The target is a DUF1036 domain-containing protein from Actinomycetes.

Target sequence: MGLYFQNSTSGTVWVAYAYSNSDCSSEGDPWSKKGWFQVAPSTEVKVRSGPVNGAKYFFFAENQDRSRSWSGEFTTQLPDRAFDWCWTTGSSDSRLLGMRKIIAPVTSIDHTINLT

Starting nanobody, numbered sequentially along its chain: QVQLQESGGGLVQAGGSLRLSCAASRSISNILAMNWYRQPPGMQRELVATITRSGRTMYADSVKGRFTISRDRARNTVYLQMNSLKPEDTGVYYCNALVSRGSDGGLASYWGQGTQVTVSS

Co-folded model of the target and the binder:
Amino acid sequence: MGLYFQNSTSGTVWVAYAYSNSDCSSEGDPWSKKGWFQVAPSTEVKVRSGPVNGAKYFFFAENQDRSRSWSGEFTTQLPDRAFDWCWTTGSSDSRLLGMRKIIAPVTSIDHTINLT
Amino acid sequence: QVQLQESGGGLVQAGGSLRLSCAASRSISNILAMNWYRQPPGMQRELVATITRSGRTMYADSVKGRFTISRDRARNTVYLQMNSLKPEDTGVYYCNALVSRGSDGGLASYWGQGTQVTVSS
């Protein structure tokens, strides 16, 4: 059980996602963001373990050459390296990118995002 | 809930300047970022500029060096100074606020109604 990303494209996709984290409450927002997860073509990756029933998440994904992206309206700073940050954290090497909101169905212990 | 009101749009000749304003209905310590988007005719809405709670600014490549986002915290207002305007800058400009609603409420995004900017050649 967990949150999964399925890459249904022909090239490698890189994923960052955001999740609720009470350790970030002192930053004024109880959310964390984590990346990057490499997802090979026609495969899936579990980015989070445990039941996801009704939980909210956010994600951003892009292909290797950044010619395609899966994005949304929730802007945050994402660096060109591995990270596990509170939502408000940024760096001089970050891009400002928009994440897409996900709500996992209340009836499912796992949830898969299909990147097509 | 946050209500946003844009103003300052209009018709301007290429090379000219405009200053857009976005007033928020209340002071919110949990605003994470204030953004400007634009929607050119027949195209999808695109991010133009952002200012984070800490005051860090970032811009789309197409407007870097010409546009400046700023804020007045006392007035709960965000500005977009647009200089050296080009016909390609024509579109409806929207103010957007990202707000934390806690772990259960998630993040929320609030939008203004938009203000038209038209740049004539």
């Amino acid at each position: 059980m967990g949150l999964y990303f399925q890459n249904s494209t022909s090239g490698t996709v890189w994923v960052a996602y955001a999740y609720s984290n009470s350790d970030c409450s002192s930053e004024g927002d109880p959310w964390s963001k984590k990346g990057w997860f490499q997802v090979a073509p026609s495969t899936e990756v579990k980015v989070r373990s445990g039941p996801v029933n009704g939980a909210k998440y956010f994600f951003f994904a892009e292909n290797q050459d950044r010619s395609r992206s899966w994005s949304g309206e929730f802007t945050t700073q994402l660096p060109d390296r591995a990270f596990d940050w509170c939502w408000t954290t940024g760096s001089s090497d970050s891009r400002l990118l928009g994440m897409r909101k996900i709500i996992a169905p209340v009836t499912s212990i796992d949830h898969t995002i299909n990147l097509t | 809930q946050v209500q946003l009101q844009e103003s300052g749009g209009g018709l301007v000749q290429a090379g000219g300047s405009l200053r857009l304003s976005c007033a928020a209905s209340r002071s919110i310590s949990n605003i994470l970022a204030m953004n400007w988007y634009r929607q050119p005719p027949g195209m999808q809405r695109e991010l133009v500029a952002t200012i984070t709670r800490s005051g860090r600014t970032m811009y789309a490549d197409s407007v870097k060096g010409r546009f400046t986002i700023s804020r007045d915290r006392a007035r709960n207002t965000v500005y977009l100074q647009m200089n050296s305007l080009k016909p390609e800058d024509t579109g409806v400009y929207y103010c957007n606020a990202l707000v934390s609603r806690g772990s259960d409420g998630g993040l929320a995004s609030y939008w203004g109604q938009g203000t038209q900017v038209t740049v004539s050649s």

All the structures and binding effects that follow are predicted by computation, and none has been measured.

We begin with T52P and R53G, both in the binder's CDR2, and predicted binding is weaker. In the parent, our best design so far, T52 only grazes the target's Q77, while R53 hydrogen-bonds to the backbone of the target's E27. Glycine has no side chain to make that bond, and proline may strain the loop. The variant cannot be placed reliably, so either could be responsible. We keep the parent.

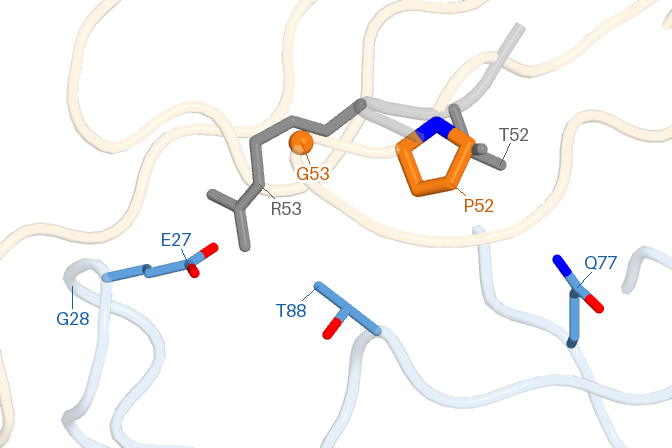
R53G and T52P near target residues E27, G28, Q77 and T88, with old side chains in gray, new ones in orange and target residues in blue. These views use one predicted model apiece and draw its polar contacts as dashes; the description keeps to bonds found in a majority of the models.

Round two tries G102W in CDR3, which is expected to hurt. The glycine's backbone hydrogen-bonds to the target's W31. Tryptophan may crowd that close approach or restrict the loop's shape, though its own position is uncertain. Glycine stays.

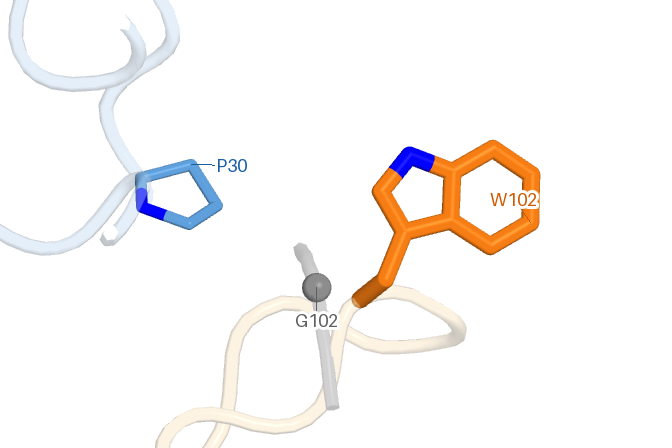
G102W laid onto the parent's pose, beside target residue P30.

Next come S100K and L107H in CDR3, together predicted to diminish binding sharply. S100 hydrogen-bonds to the target's D29, and L107 rests against an aromatic patch formed by the target's W31, F58, F74 and W87. Lysine may be too long for serine's place, and histidine may suit the patch poorly. With no dependable pose, we cannot separate the two, and both are dropped.

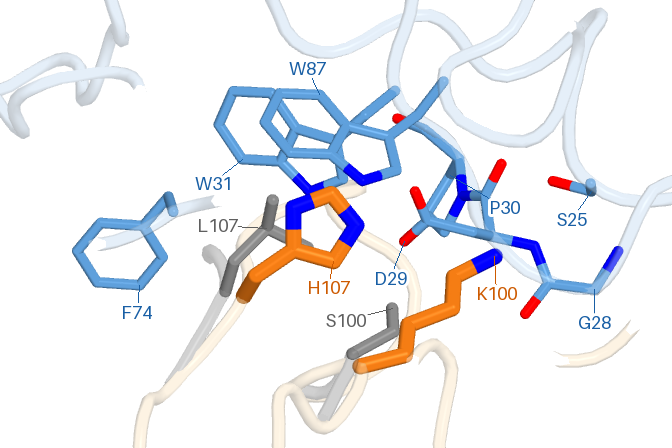
L107H and S100K laid onto the parent's pose, with target residues including D29, W31, F74 and W87.

In round four, the CDR3 pair S103G and S109Q underperforms in silico. S103 lies against the target's P30, while S109 hydrogen-bonds to the target's E73 and touches its F74. Glycine gives up a side chain and glutamine needs more room, but the model leaves the new contacts unresolved. The parent stands.

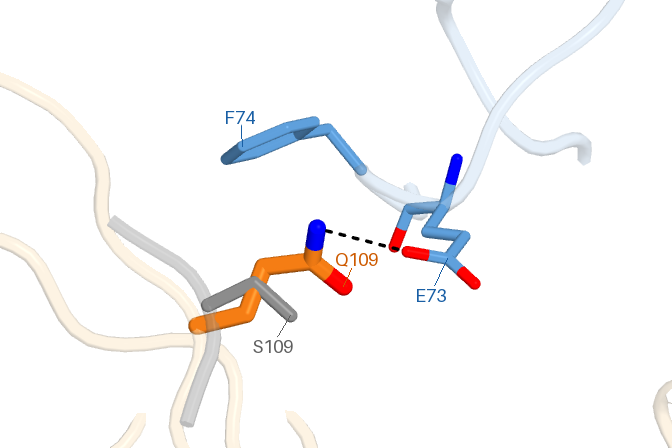
S109Q beside target residues E73 and F74.

With L98H, also in CDR3, predicted binding is weaker. Leucine sits against the target's F74 and T75. No clear pose emerges for histidine, but a polar ring plausibly fits this surface less well than a hydrophobic chain. We retain leucine.

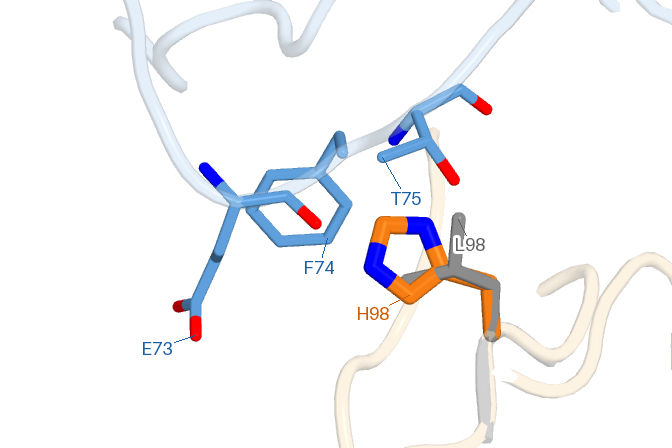
L98H laid onto the parent's pose, near target residues E73, F74 and T75.

Round six combines R53K in CDR2 with S109N in CDR3, and the pair is expected to help. K53 gives up arginine's hydrogen bond and only brushes the target's E27. N109 bonds to the backbone of the target's E73, which loses its hydrogen bond with the binder's framework W111 but gains a salt bridge with framework R45. The binder's L98 also reaches the target's W87. The benefit may lie in this rearrangement, though neither mutation can be credited alone. This becomes the parent.

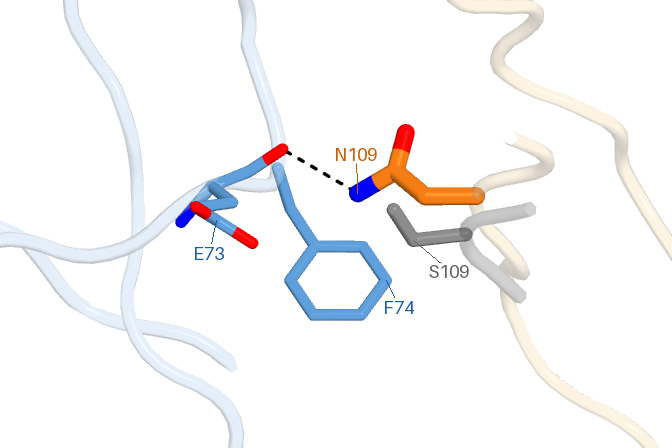
S109N beside target residues E73 and F74.

Now we try T50A in CDR2 with G102L and L107A in CDR3. Predicted binding is much weaker. In the parent, T50 touches the target's L96, G102 skims its P30 and W31, and L107 covers its F58, F74 and W87. The alanines probably leave hydrophobic surface uncovered while leucine adds bulk in a tight spot, although the variant's placement is unreliable. None is kept.

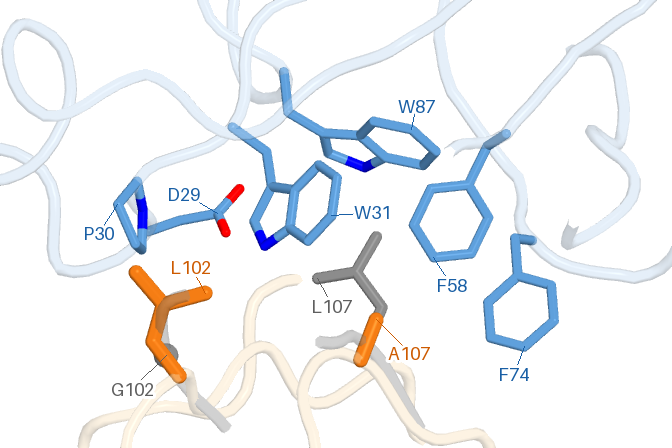
G102L and L107A laid onto the parent's pose, with target residues including P30, W31, F58, F74 and W87.

Round eight, D104N in CDR3, is predicted to diminish binding. D104 hydrogen-bonds to the target's K56 through its backbone, which asparagine could also do, so the contacts do not explain the result. The negative charge may matter near that lysine, but there is no trustworthy pose to check. Aspartate remains.

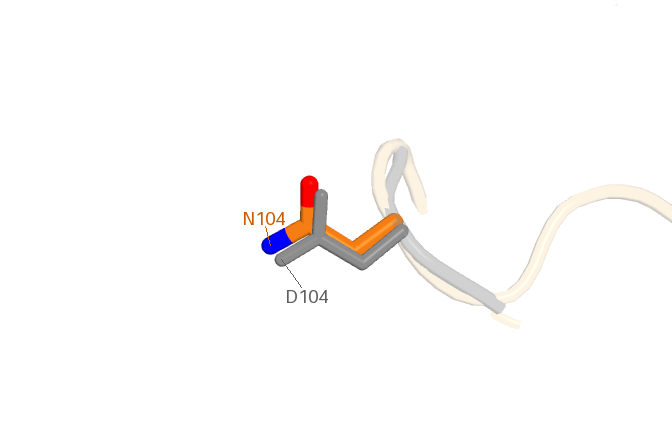
D104N, with no target residue close enough to be drawn.

Round nine brings L32I in CDR1 with S100D and S103R in CDR3, a set expected to hurt considerably. L32 and S100 both contact the target's D29, and in this parent S103 hydrogen-bonds to the target's S20. Aspartate at 100 could repel D29, while the other two mutations change the shape of side chains already in contact. The pose is too uncertain to assign blame, and we discard all three.

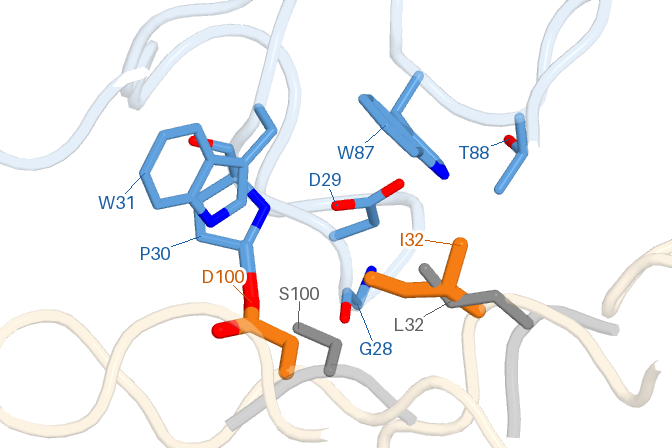
L32I and S100D, with target residues including G28, D29 and P30.

The CDR3 trio G102Y, L107I and N109S underperforms in silico. Y102 lies along the target's G28, D29 and P30, bonding to the backbone of the first two. I107 touches all four residues of the aromatic patch, and S109 and the binder's W111 bond to the target's E73 again. The binder's G105 also gains a backbone bond to the target's W31. However, the binder's R45 loses its salt bridge, L98 leaves the target's W87, and D104 lets go of the target's K56. Those losses may outweigh the new contacts, and the parent stays.

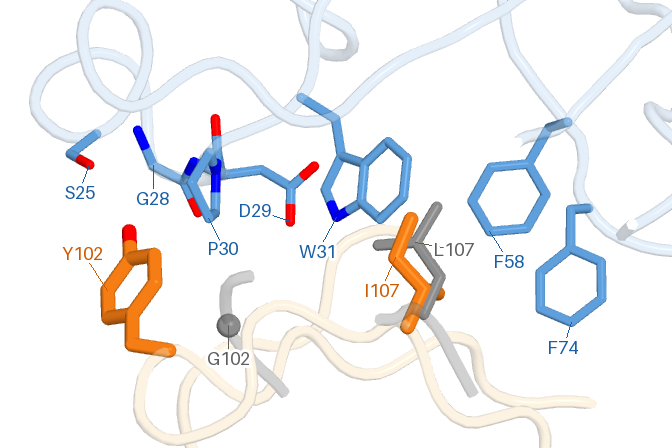
L107I and G102Y, with target residues including G28, D29, P30, W31, F58 and F74.

For M58D in CDR2, predicted binding is far weaker. Methionine spreads across the target's Q77, R95 and L96. The variant has no settled pose, but a short, charged aspartate probably cannot replace that nonpolar contact, even with an arginine nearby. We keep methionine.

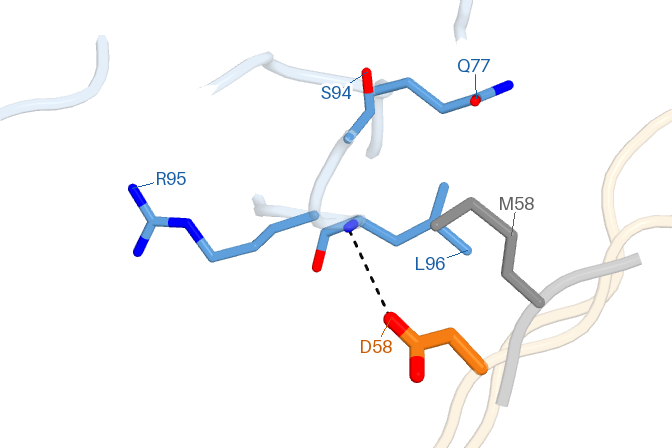
M58D near target residues Q77, S94, R95 and L96.

Round twelve makes a single CDR3 mutation, L107R, which is predicted to boost binding. Arginine keeps leucine's contacts with the target's F58, F74 and W87, adds W31, and forms a salt bridge with D29. Its long chain and flat, charged tip can lie against aromatic rings while reaching an acid. That apparently outweighs losing the binder's N35 hydrogen bond to the target's T75 and the L98 contact with W87. R107 joins the parent.

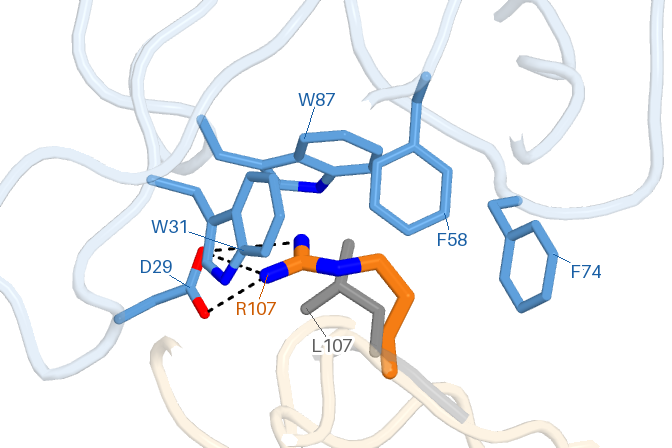
L107R among target residues D29, W31, F58, F74 and W87.

Then come S100P and D104T in CDR3, expected to hurt badly. Proline removes the hydroxyl available to the target's D29 and constrains the loop, while threonine removes the charge near the target's K56. Either could matter, as the model finds no convincing arrangement. Neither is carried forward.

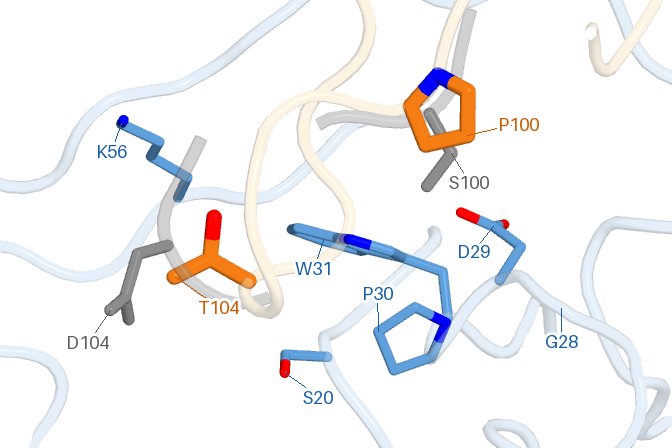
S100P and D104T laid onto the parent's pose, with target residues including D29, P30, W31 and K56.

Round fourteen combines T52D in CDR2 with G105E and R107F in CDR3, and predicted binding is much stronger. D52 turns a glancing contact with the target's Q77 into a hydrogen bond. Where glycine hardly reached the target's K56, E105 forms a salt bridge, and its backbone bonds to the target's K101. F107 gives up the salt bridge to D29 but still touches it, setting a ring against the whole aromatic patch. The binder's R56 also settles against the target's G90. Each mutation looks chemically well matched, but the credit belongs to the set, which becomes the parent.

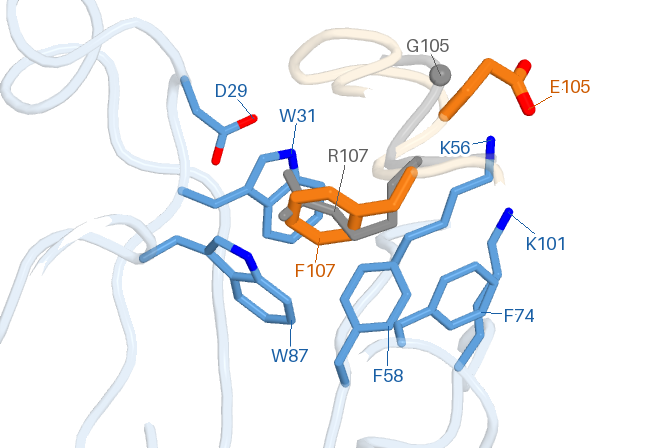
R107F and G105E, with target residues including W31, K56, F58, F74, W87 and K101.

From there, F107L and N109A in CDR3 underperform in silico by a wide margin. Leucine loses the target's D29 and W31, though its backbone bonds to K101. Alanine touches the target's E73 and F74 but lacks asparagine's hydrogen bond. The binder's N35 and L98 regain the target's T75, and W111 regains E73, yet the D52 hydrogen bond and E105 salt bridge disappear. The effects seem to spread well beyond the mutated sites. We keep the parent.

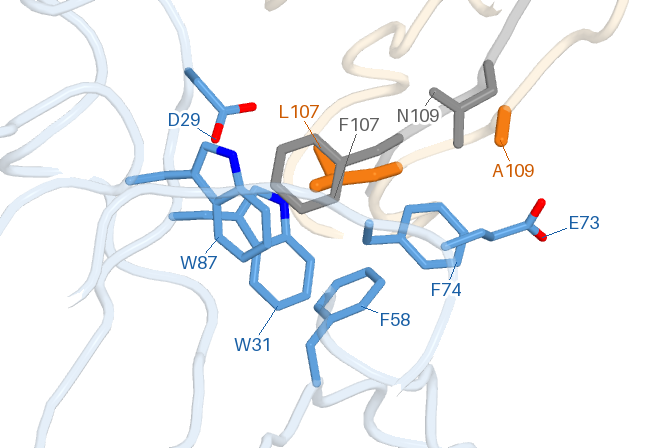
F107L and N109A, with target residues D29, W31, F58, E73, F74 and W87.

Round sixteen tries N30S in CDR1, and predicted binding is essentially unchanged. Neither side chain makes lasting contact with the target, which fits that result. The parent is retained.

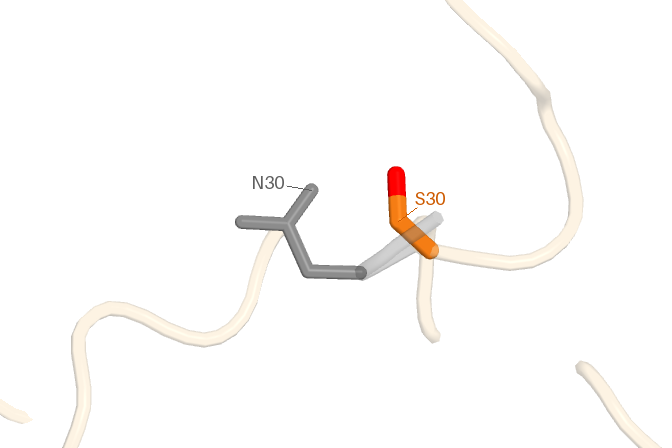
N30S, with no target residue near enough to be drawn.

The best design is therefore the one from round fourteen, carrying T52D, R53K, G105E, L107F and S109N. Its interface is modelled with confidence, and its predicted binding is far stronger than the starting nanobody's.

Final sequence: QVQLQESGGGLVQAGGSLRLSCAASRSISNILAMNWYRQPPGMQRELVATIDKSGRTMYADSVKGRFTISRDRARNTVYLQMNSLKPEDTGVYYCNALVSRGSDEGFANYWGQGTQVTVSS

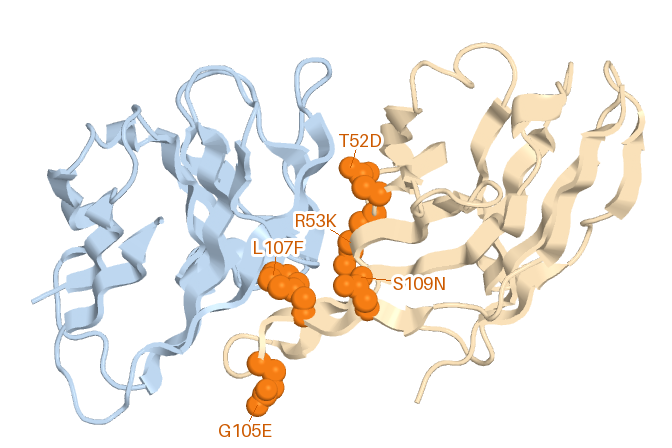
The final complex, with the target in pale blue, the binder in pale orange and side chains that differ from the start as orange spheres.

So what does this target want? The predictions favor a large side chain at binder position 107 that spans the target's W31, F58, F74 and W87 and reaches D29. Arginine improves on leucine there, and phenylalanine appears in the best design. They also favor hydrophobic contact from the binder's L98 to the target's F74, and from M58 to the surface around the target's L96, which the binder's L47 and T50 also touch.

Around these contacts, the favored design uses matched polar groups: the binder's S100 for the target's D29, D52 for Q77, N109 for the E73 backbone, and acidic D104 and E105 near K56. Support for positions 52, 100, 105 and 109 comes only from combined mutations. The predictions argue against bulk at 102, histidine at 98, aspartate at 58 and asparagine at 104, and, less directly, against replacing S100 or shrinking the side chain at 107.